How does a binder hold a hydrophobic patch ringed with charges? The site on this YiiD C-terminal domain-containing protein from Xanthomonadales mixes valines and leucines with arginines and acidic side chains, so covering the greasy surface also means accommodating its polar neighbours. Our binder is an antibody Fv. All structures and outcomes here are computer predictions; none was measured in an experiment.

Target: MLRSMPPVTAMALRVEGLEADCLRLSAPLSANLNDKGCAFGGSLSGLMTLACWSLCVVELDLRGQRPDVYVQDSSVRYLAPLFDDLVAEATLMDDTDWDAMAAALATRGRARARLQAVIRLPDGRPAATLEGRFVAIAANAARPDTA

Starting design: VH: QVQLQQSGPGLVKPSGTLSLTCAVSGASISDWGYYSWVRQSPGRGLEWIGGILMVEITIYSPSLKSRVTMSVDQPKNQFSLHLTSVTAADTAVYYCARKDKYVPYWGQGTLVTVSS VL: DIQLTQSPSSLSVSVGDRVTITCRASQAISNNFAWYQQKPGKAPKLLLYAVSNLQSGVPSRFSGSGSGTDFTLTISSLQPEDFATYYCQHNLRLWFFGGGTKVEIK

H: and L: mark the binder's heavy and light chains, numbered sequentially; unprefixed residues belong to the target. Each step mutates the template, the best design so far.

## Step 1: Both chains

Q: H:L53 touches L62, H:I57 touches V15 and V58, L:L92 touches L62 and R63, and L:R93 pairs with D21 and E59. Do H:L53W, H:I57V, L:L92F and L:R93Q enhance predicted binding?

A: No, they greatly reduce it. No reliable binding arrangement emerges, so the contacts cannot explain why.

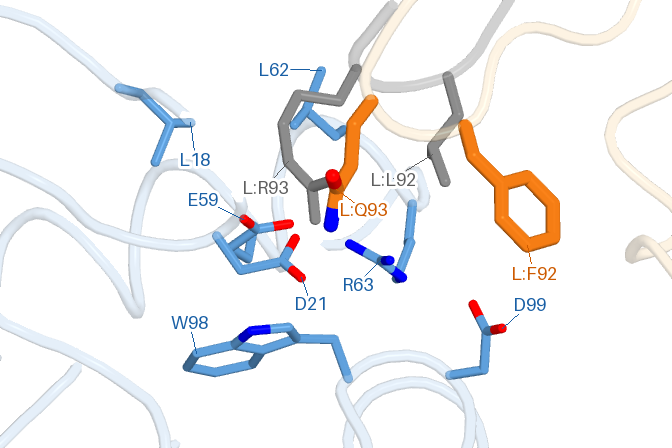
L:R93Q and L:L92F overlaid on the template's pose near D21, E59, L62 and R63, with old side chains gray, new ones orange and the target blue. Dashes in these pictures mark polar contacts in a single prediction; the discussion ignores those that don't recur across predictions.

## Step 2: Two leucines

Q: H:L53 and L:L92 both rest against L62. Can the H:L53I, L:L92F variant out-bind the template in the model?

A: No, it ties. H:I53 adds V58 and D61, and L:F92 keeps the same partners. H:Y102 and L:N32 lose hydrogen bonds to the target backbone, perhaps offsetting the extra packing.

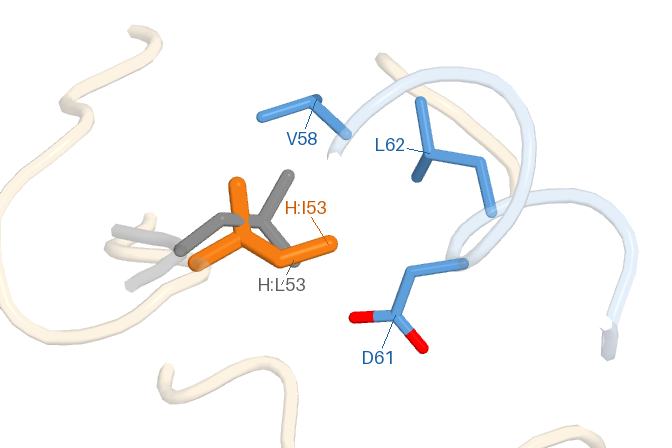
H:L53I beside V58, D61 and L62.

## Step 3: Conservative swaps

Q: H:I59 touches L18, while H:K101 lies against G64 and the like-charged R66. Do H:I59V and H:K101R improve predicted binding, or are they a liability?

A: Neither; they're neutral. Valine still reaches L18. Arginine hydrogen-bonds to the G64 backbone but leaves a positive charge beside R66.

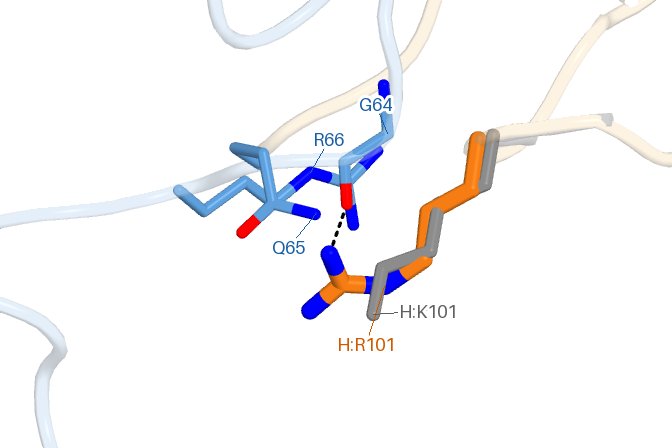
H:K101R beside G64, Q65 and R66.

## Step 4: Heavy loops 1 and 3

Q: H:Y34 covers L62, H:Y102 bonds to the R63 backbone, and H:G33 and H:K99 only graze the target. Are H:G33P, H:Y34R, H:K99R and H:Y102E expected to be affinity-enhancing or affinity-reducing?

A: Expected to be reducing. H:R34 forms a salt bridge with D61, but the binder shifts, H:E102 loses contact, and H:W32 leaves V57 and D61. One new ion pair apparently cannot repay those losses.

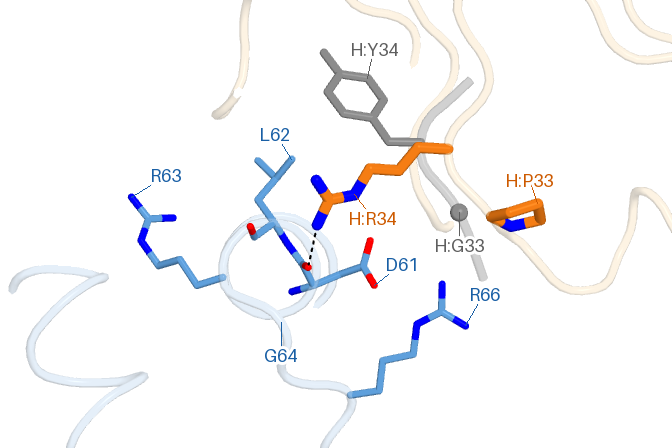
H:Y34R and H:G33P near D61, L62 and R66.

## Step 5: Neutral polar side chains

Q: H:I57 sits on V15 and V58; L:R93 touches L18 and L62 and pairs with D21 and E59. Do H:I57T and L:R93Q enhance predicted binding?

A: No, they reduce it. Threonine keeps both valines but is less hydrophobic. Glutamine hydrogen-bonds to both acids but gives up the charge and L18. Either change could be responsible.

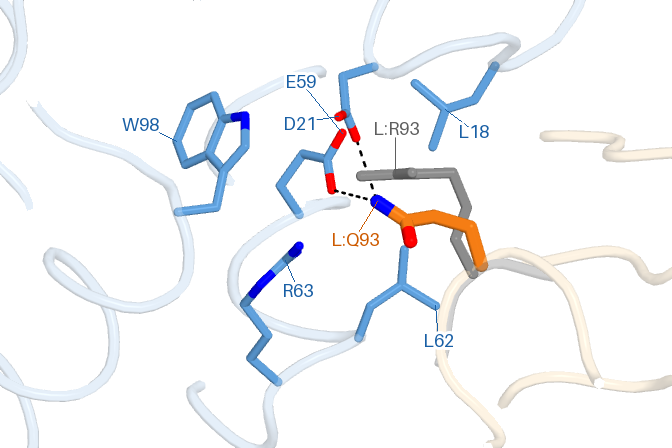
L:R93Q near L18, D21, E59 and L62.

## Step 6: Moving the aromatics

Q: H:W32 spans M1, V57, D61 and R66; H:M54 and H:I57 share V58; H:T58 bonds to L18, backbone to backbone. Can H:W32D, H:M54Y, H:I57Y and H:T58F out-bind the template in the model?

A: No, the variant falls short. H:D32 pairs with R66, and the tyrosines hydrogen-bond to D61 and S54. However, the L18 backbone bond disappears, which may outweigh these gains.

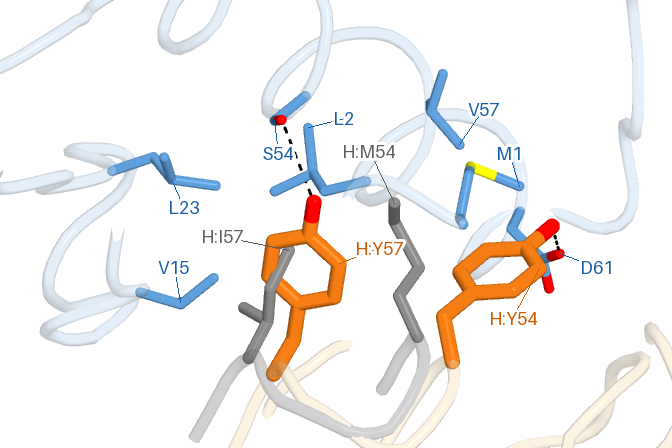
H:I57Y and H:M54Y near V15, S54, V57 and D61.

## Step 7: A leucine and an aspartate

Q: H:L53 touches L62, and H:D100 forms a salt bridge with R66. Do H:L53Y and H:D100I improve predicted binding, or are they a liability?

A: They're a large liability. Tyrosine bonds to D61 but leaves L62, and isoleucine finds no lasting partner. Losing both a hydrophobic contact and an ion pair is the likely cost.

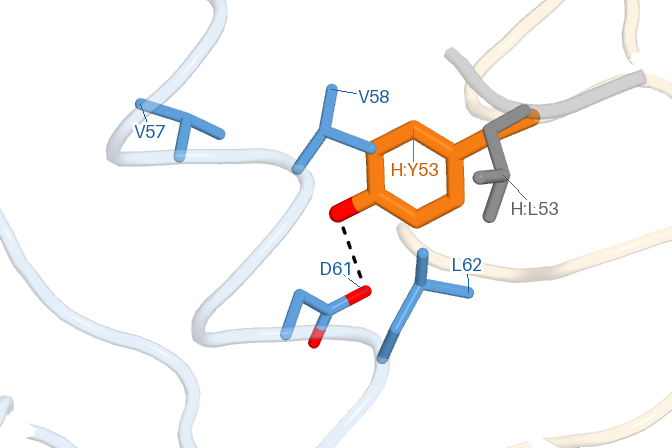
H:L53Y near V58, D61 and L62.

## Step 8: Centre and edge

Q: H:I57 covers V15 and V58, while L:S30 just brushes D99. Are H:I57R and L:S30L expected to be affinity-enhancing or affinity-reducing?

A: Expected to be strongly reducing. Arginine loses V15, and leucine presses against D99. Both look mismatched: a charge on greasy surface, and grease on a charge.

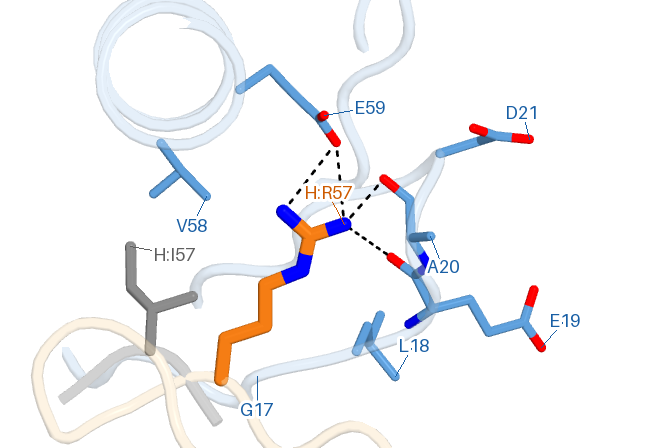
H:I57R near L18, V58 and E59.

## Step 9: Beside charged residues

Q: H:K101 lies against G64 and R66, and L:S30 is marginally in contact with D99. Do H:K101L and L:S30N enhance predicted binding?

A: Yes, they enhance it, and both enter the template. Leucine keeps the packing without repelling R66, asparagine hydrogen-bonds to D99, and H:K99 gains a bond to the L62 backbone. Any of these may contribute.

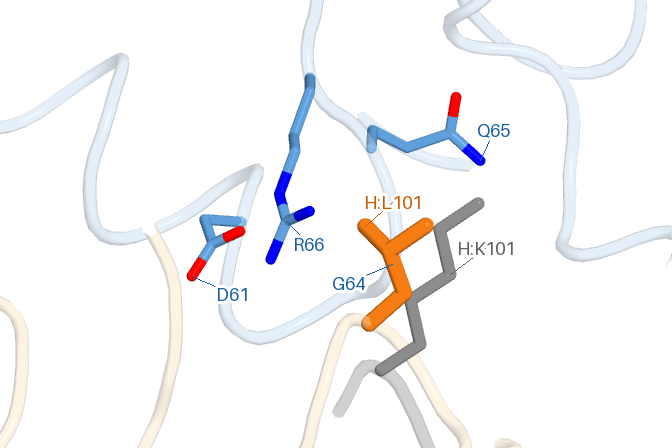
H:K101L beside G64, Q65 and R66.

## Step 10: Rearranging the rings

Q: H:W32 spans M1, V57, D61 and R66, H:M54 touches V57 and V58, and H:V55 has no steady partner. L:R93 pairs with E59 but sits near R63. Can H:W32P, H:M54F, H:V55I and L:R93H out-bind the template in the model?

A: Yes, they can, and all four carry forward. Proline keeps only R66, while phenylalanine covers M1, V57, V58 and D61, seemingly inheriting tryptophan's role. H:I55 stays unengaged. Histidine touches L18 and L62 and hydrogen-bonds to D21 and E59, probably with less repulsion from R63. The credit cannot be divided.

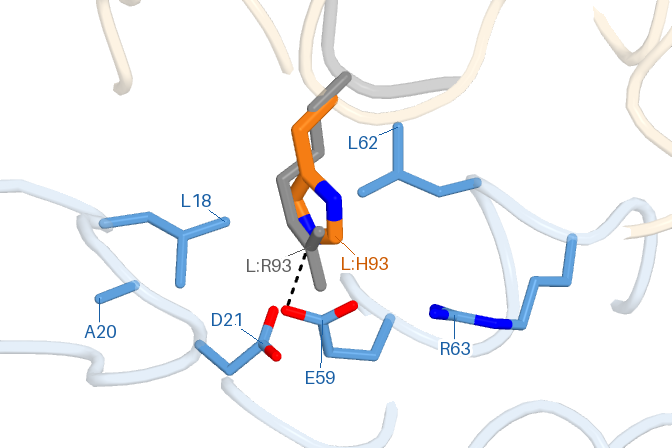
L:R93H near L18, D21, E59 and R63.

## Step 11: Heavy-chain leucines

Q: H:L53 now touches V58 and L62, and H:L101 touches G64 and R66. Do H:L53K and H:L101V improve predicted binding, or are they a liability?

A: They're a major liability. Lysine pairs with D61, but its charge is probably costly to bury beside V58 and L62. The shorter valine no longer reaches R66.

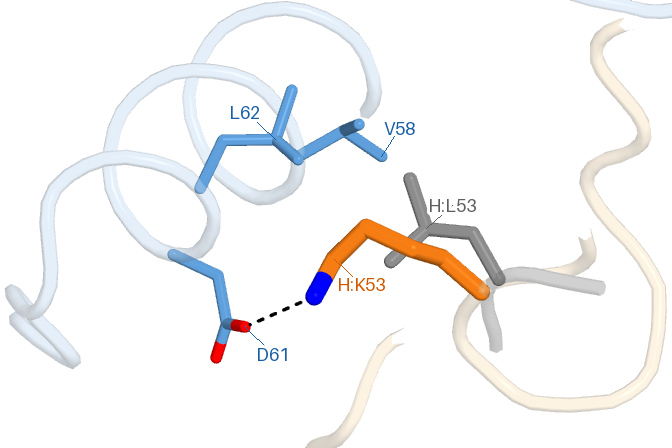
H:L53K beside V58, D61 and L62.

## Step 12: The periphery

Q: H:G33 skims R66, and H:I59 now only skims L18. Are H:G33A and H:I59L expected to be affinity-enhancing or affinity-reducing?

A: Expected to be neither. Alanine makes no lasting contact and leucine still grazes L18, so little appears to be at stake.

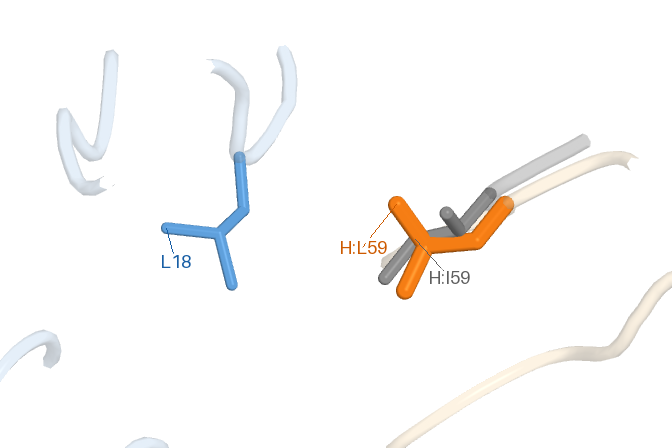
H:I59L near L18.

## Step 13: A charge reversal

Q: H:G33 grazes R66, H:Y34 and H:L53 share L62, and H:D100 pairs with R66. Do H:G33L, H:Y34V, H:L53P and H:D100R enhance predicted binding?

A: No, they sharply reduce it. H:R100 finds D145 and the R143 backbone, but brings a like charge to R66. Valine and proline leave L62 poorly covered, probably adding to the cost.

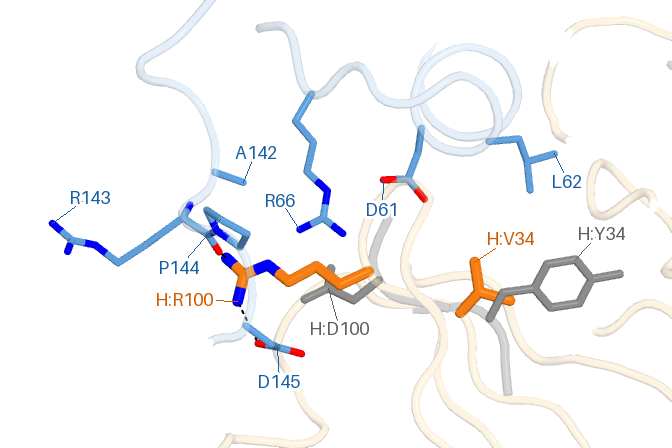
H:D100R and H:Y34V near L62, R66, R143 and D145.

## Step 14: Adding acids

Q: H:L53 and H:F54 share V58, H:L101 touches G64 and R66, and L:N30 bonds to D99. Can H:L53S, H:F54D, H:L101I and L:N30D out-bind the template in the model?

A: No, they fall far short. The binder shifts, serine loses L62, and isoleucine loses R66. The new aspartates face D61 and D99, so repulsion likely compounds the lost packing.

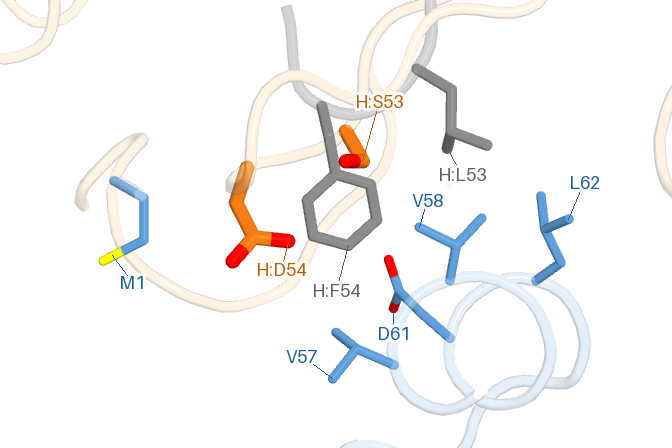
H:F54D and H:L53S near V57, V58, D61 and L62.

## Step 15: Size and reach

Q: H:Y34 lies against L62, and L:N30 hydrogen-bonds to D99. Do H:Y34L and L:N30Q improve predicted binding, or are they a liability?

A: They're a liability. Leucine hardly reaches L62, and the longer glutamine touches D99 without bonding. Fit seems to matter even when the chemistry is similar.

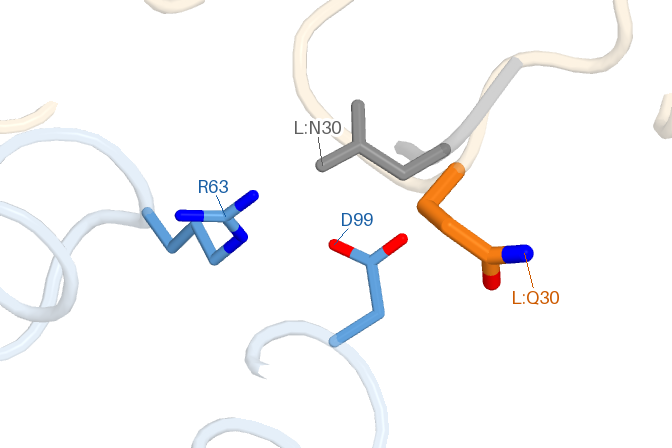
L:N30Q near R63 and D99.

## Step 16: The polar rim

Q: H:S30 has no steady partner, H:E56 pairs with R3, L:N32 bonds to the L62 backbone, and L:H93 bonds to D21 and E59. Are H:S30T, H:E56G, L:N32V and L:H93K expected to be affinity-enhancing or affinity-reducing?

A: Expected to be neither. The R3 bridge and L:N32's bond vanish. Lysine forms salt bridges with both acids, and H:I55 and H:I57 gain packing, which may compensate.

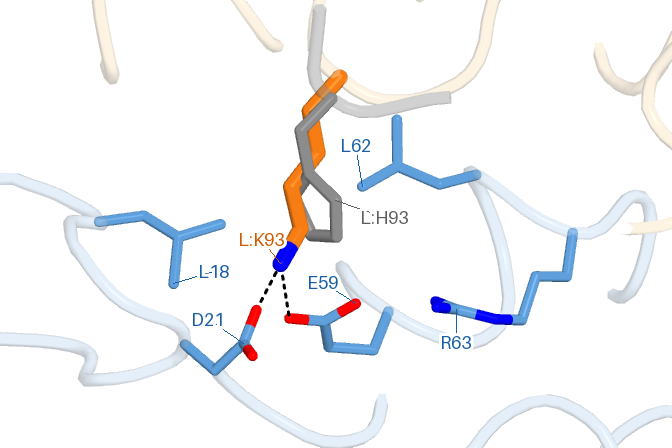
L:H93K near D21, E59 and R63.

## Step 17: Resizing side chains

Q: H:Y34 touches L62, H:I57 touches V15 and V58, and H:E56 and H:D100 pair with R3 and R66. Do H:Y34D, H:E56D, H:I57V and H:D100E enhance predicted binding?

A: No, they greatly reduce it. The model finds no dependable placement for the binder, leaving the cause unresolved.

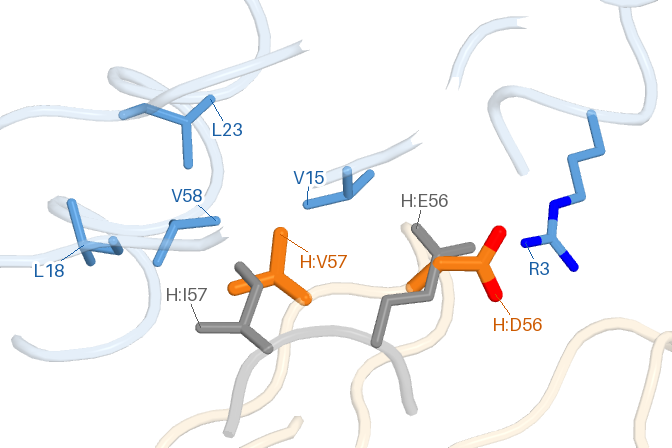
H:I57V and H:E56D near R3, V15 and V58.

## What this target wants

The best design is the step 10 template, carrying H:W32P, H:M54F, H:V55I, H:K101L, L:S30N and L:R93H. Its interface is confidently modelled, and its predicted binding is far better than the starting design's.

Final design: VH: QVQLQQSGPGLVKPSGTLSLTCAVSGASISDPGYYSWVRQSPGRGLEWIGGILFIEITIYSPSLKSRVTMSVDQPKNQFSLHLTSVTAADTAVYYCARKDLYVPYWGQGTLVTVSS VL: DIQLTQSPSSLSVSVGDRVTITCRASQAINNNFAWYQQKPGKAPKLLLYAVSNLQSGVPSRFSGSGSGTDFTLTISSLQPEDFATYYCQHNLHLWFFGGGTKVEIK

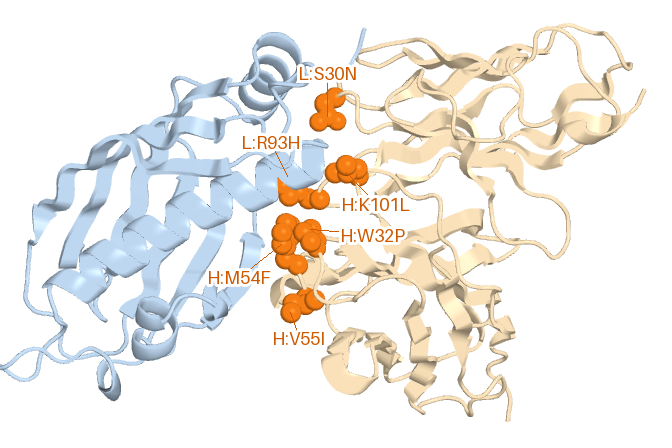
The final complex, with the target pale blue, the binder pale orange and side chains that differ from the start as orange spheres.

Mutations always came in groups, so each preference is an inference. The predictions favor a hydrophobic centre over V15, V57, V58 and L62: tyrosine at H:34, leucine or isoleucine at H:53, phenylalanine at H:54 (alongside H:P32) and isoleucine at H:57, with L:L92 also covering L62.

Around it, they favor aspartate at H:100 and uncharged leucine at H:101 beside R66, asparagine at L:30 for D99, and histidine or possibly lysine at L:93 for D21 and E59. H:I59 tolerates similar side chains, and the H:E56 bridge to R3 appears dispensable when other contacts compensate.

They disfavor charges in the hydrophobic centre, acids facing D61 or D99, and uncovering L62. A new salt bridge or hydrogen bond is no guarantee: every variant that gained one with D61 is predicted to bind worse.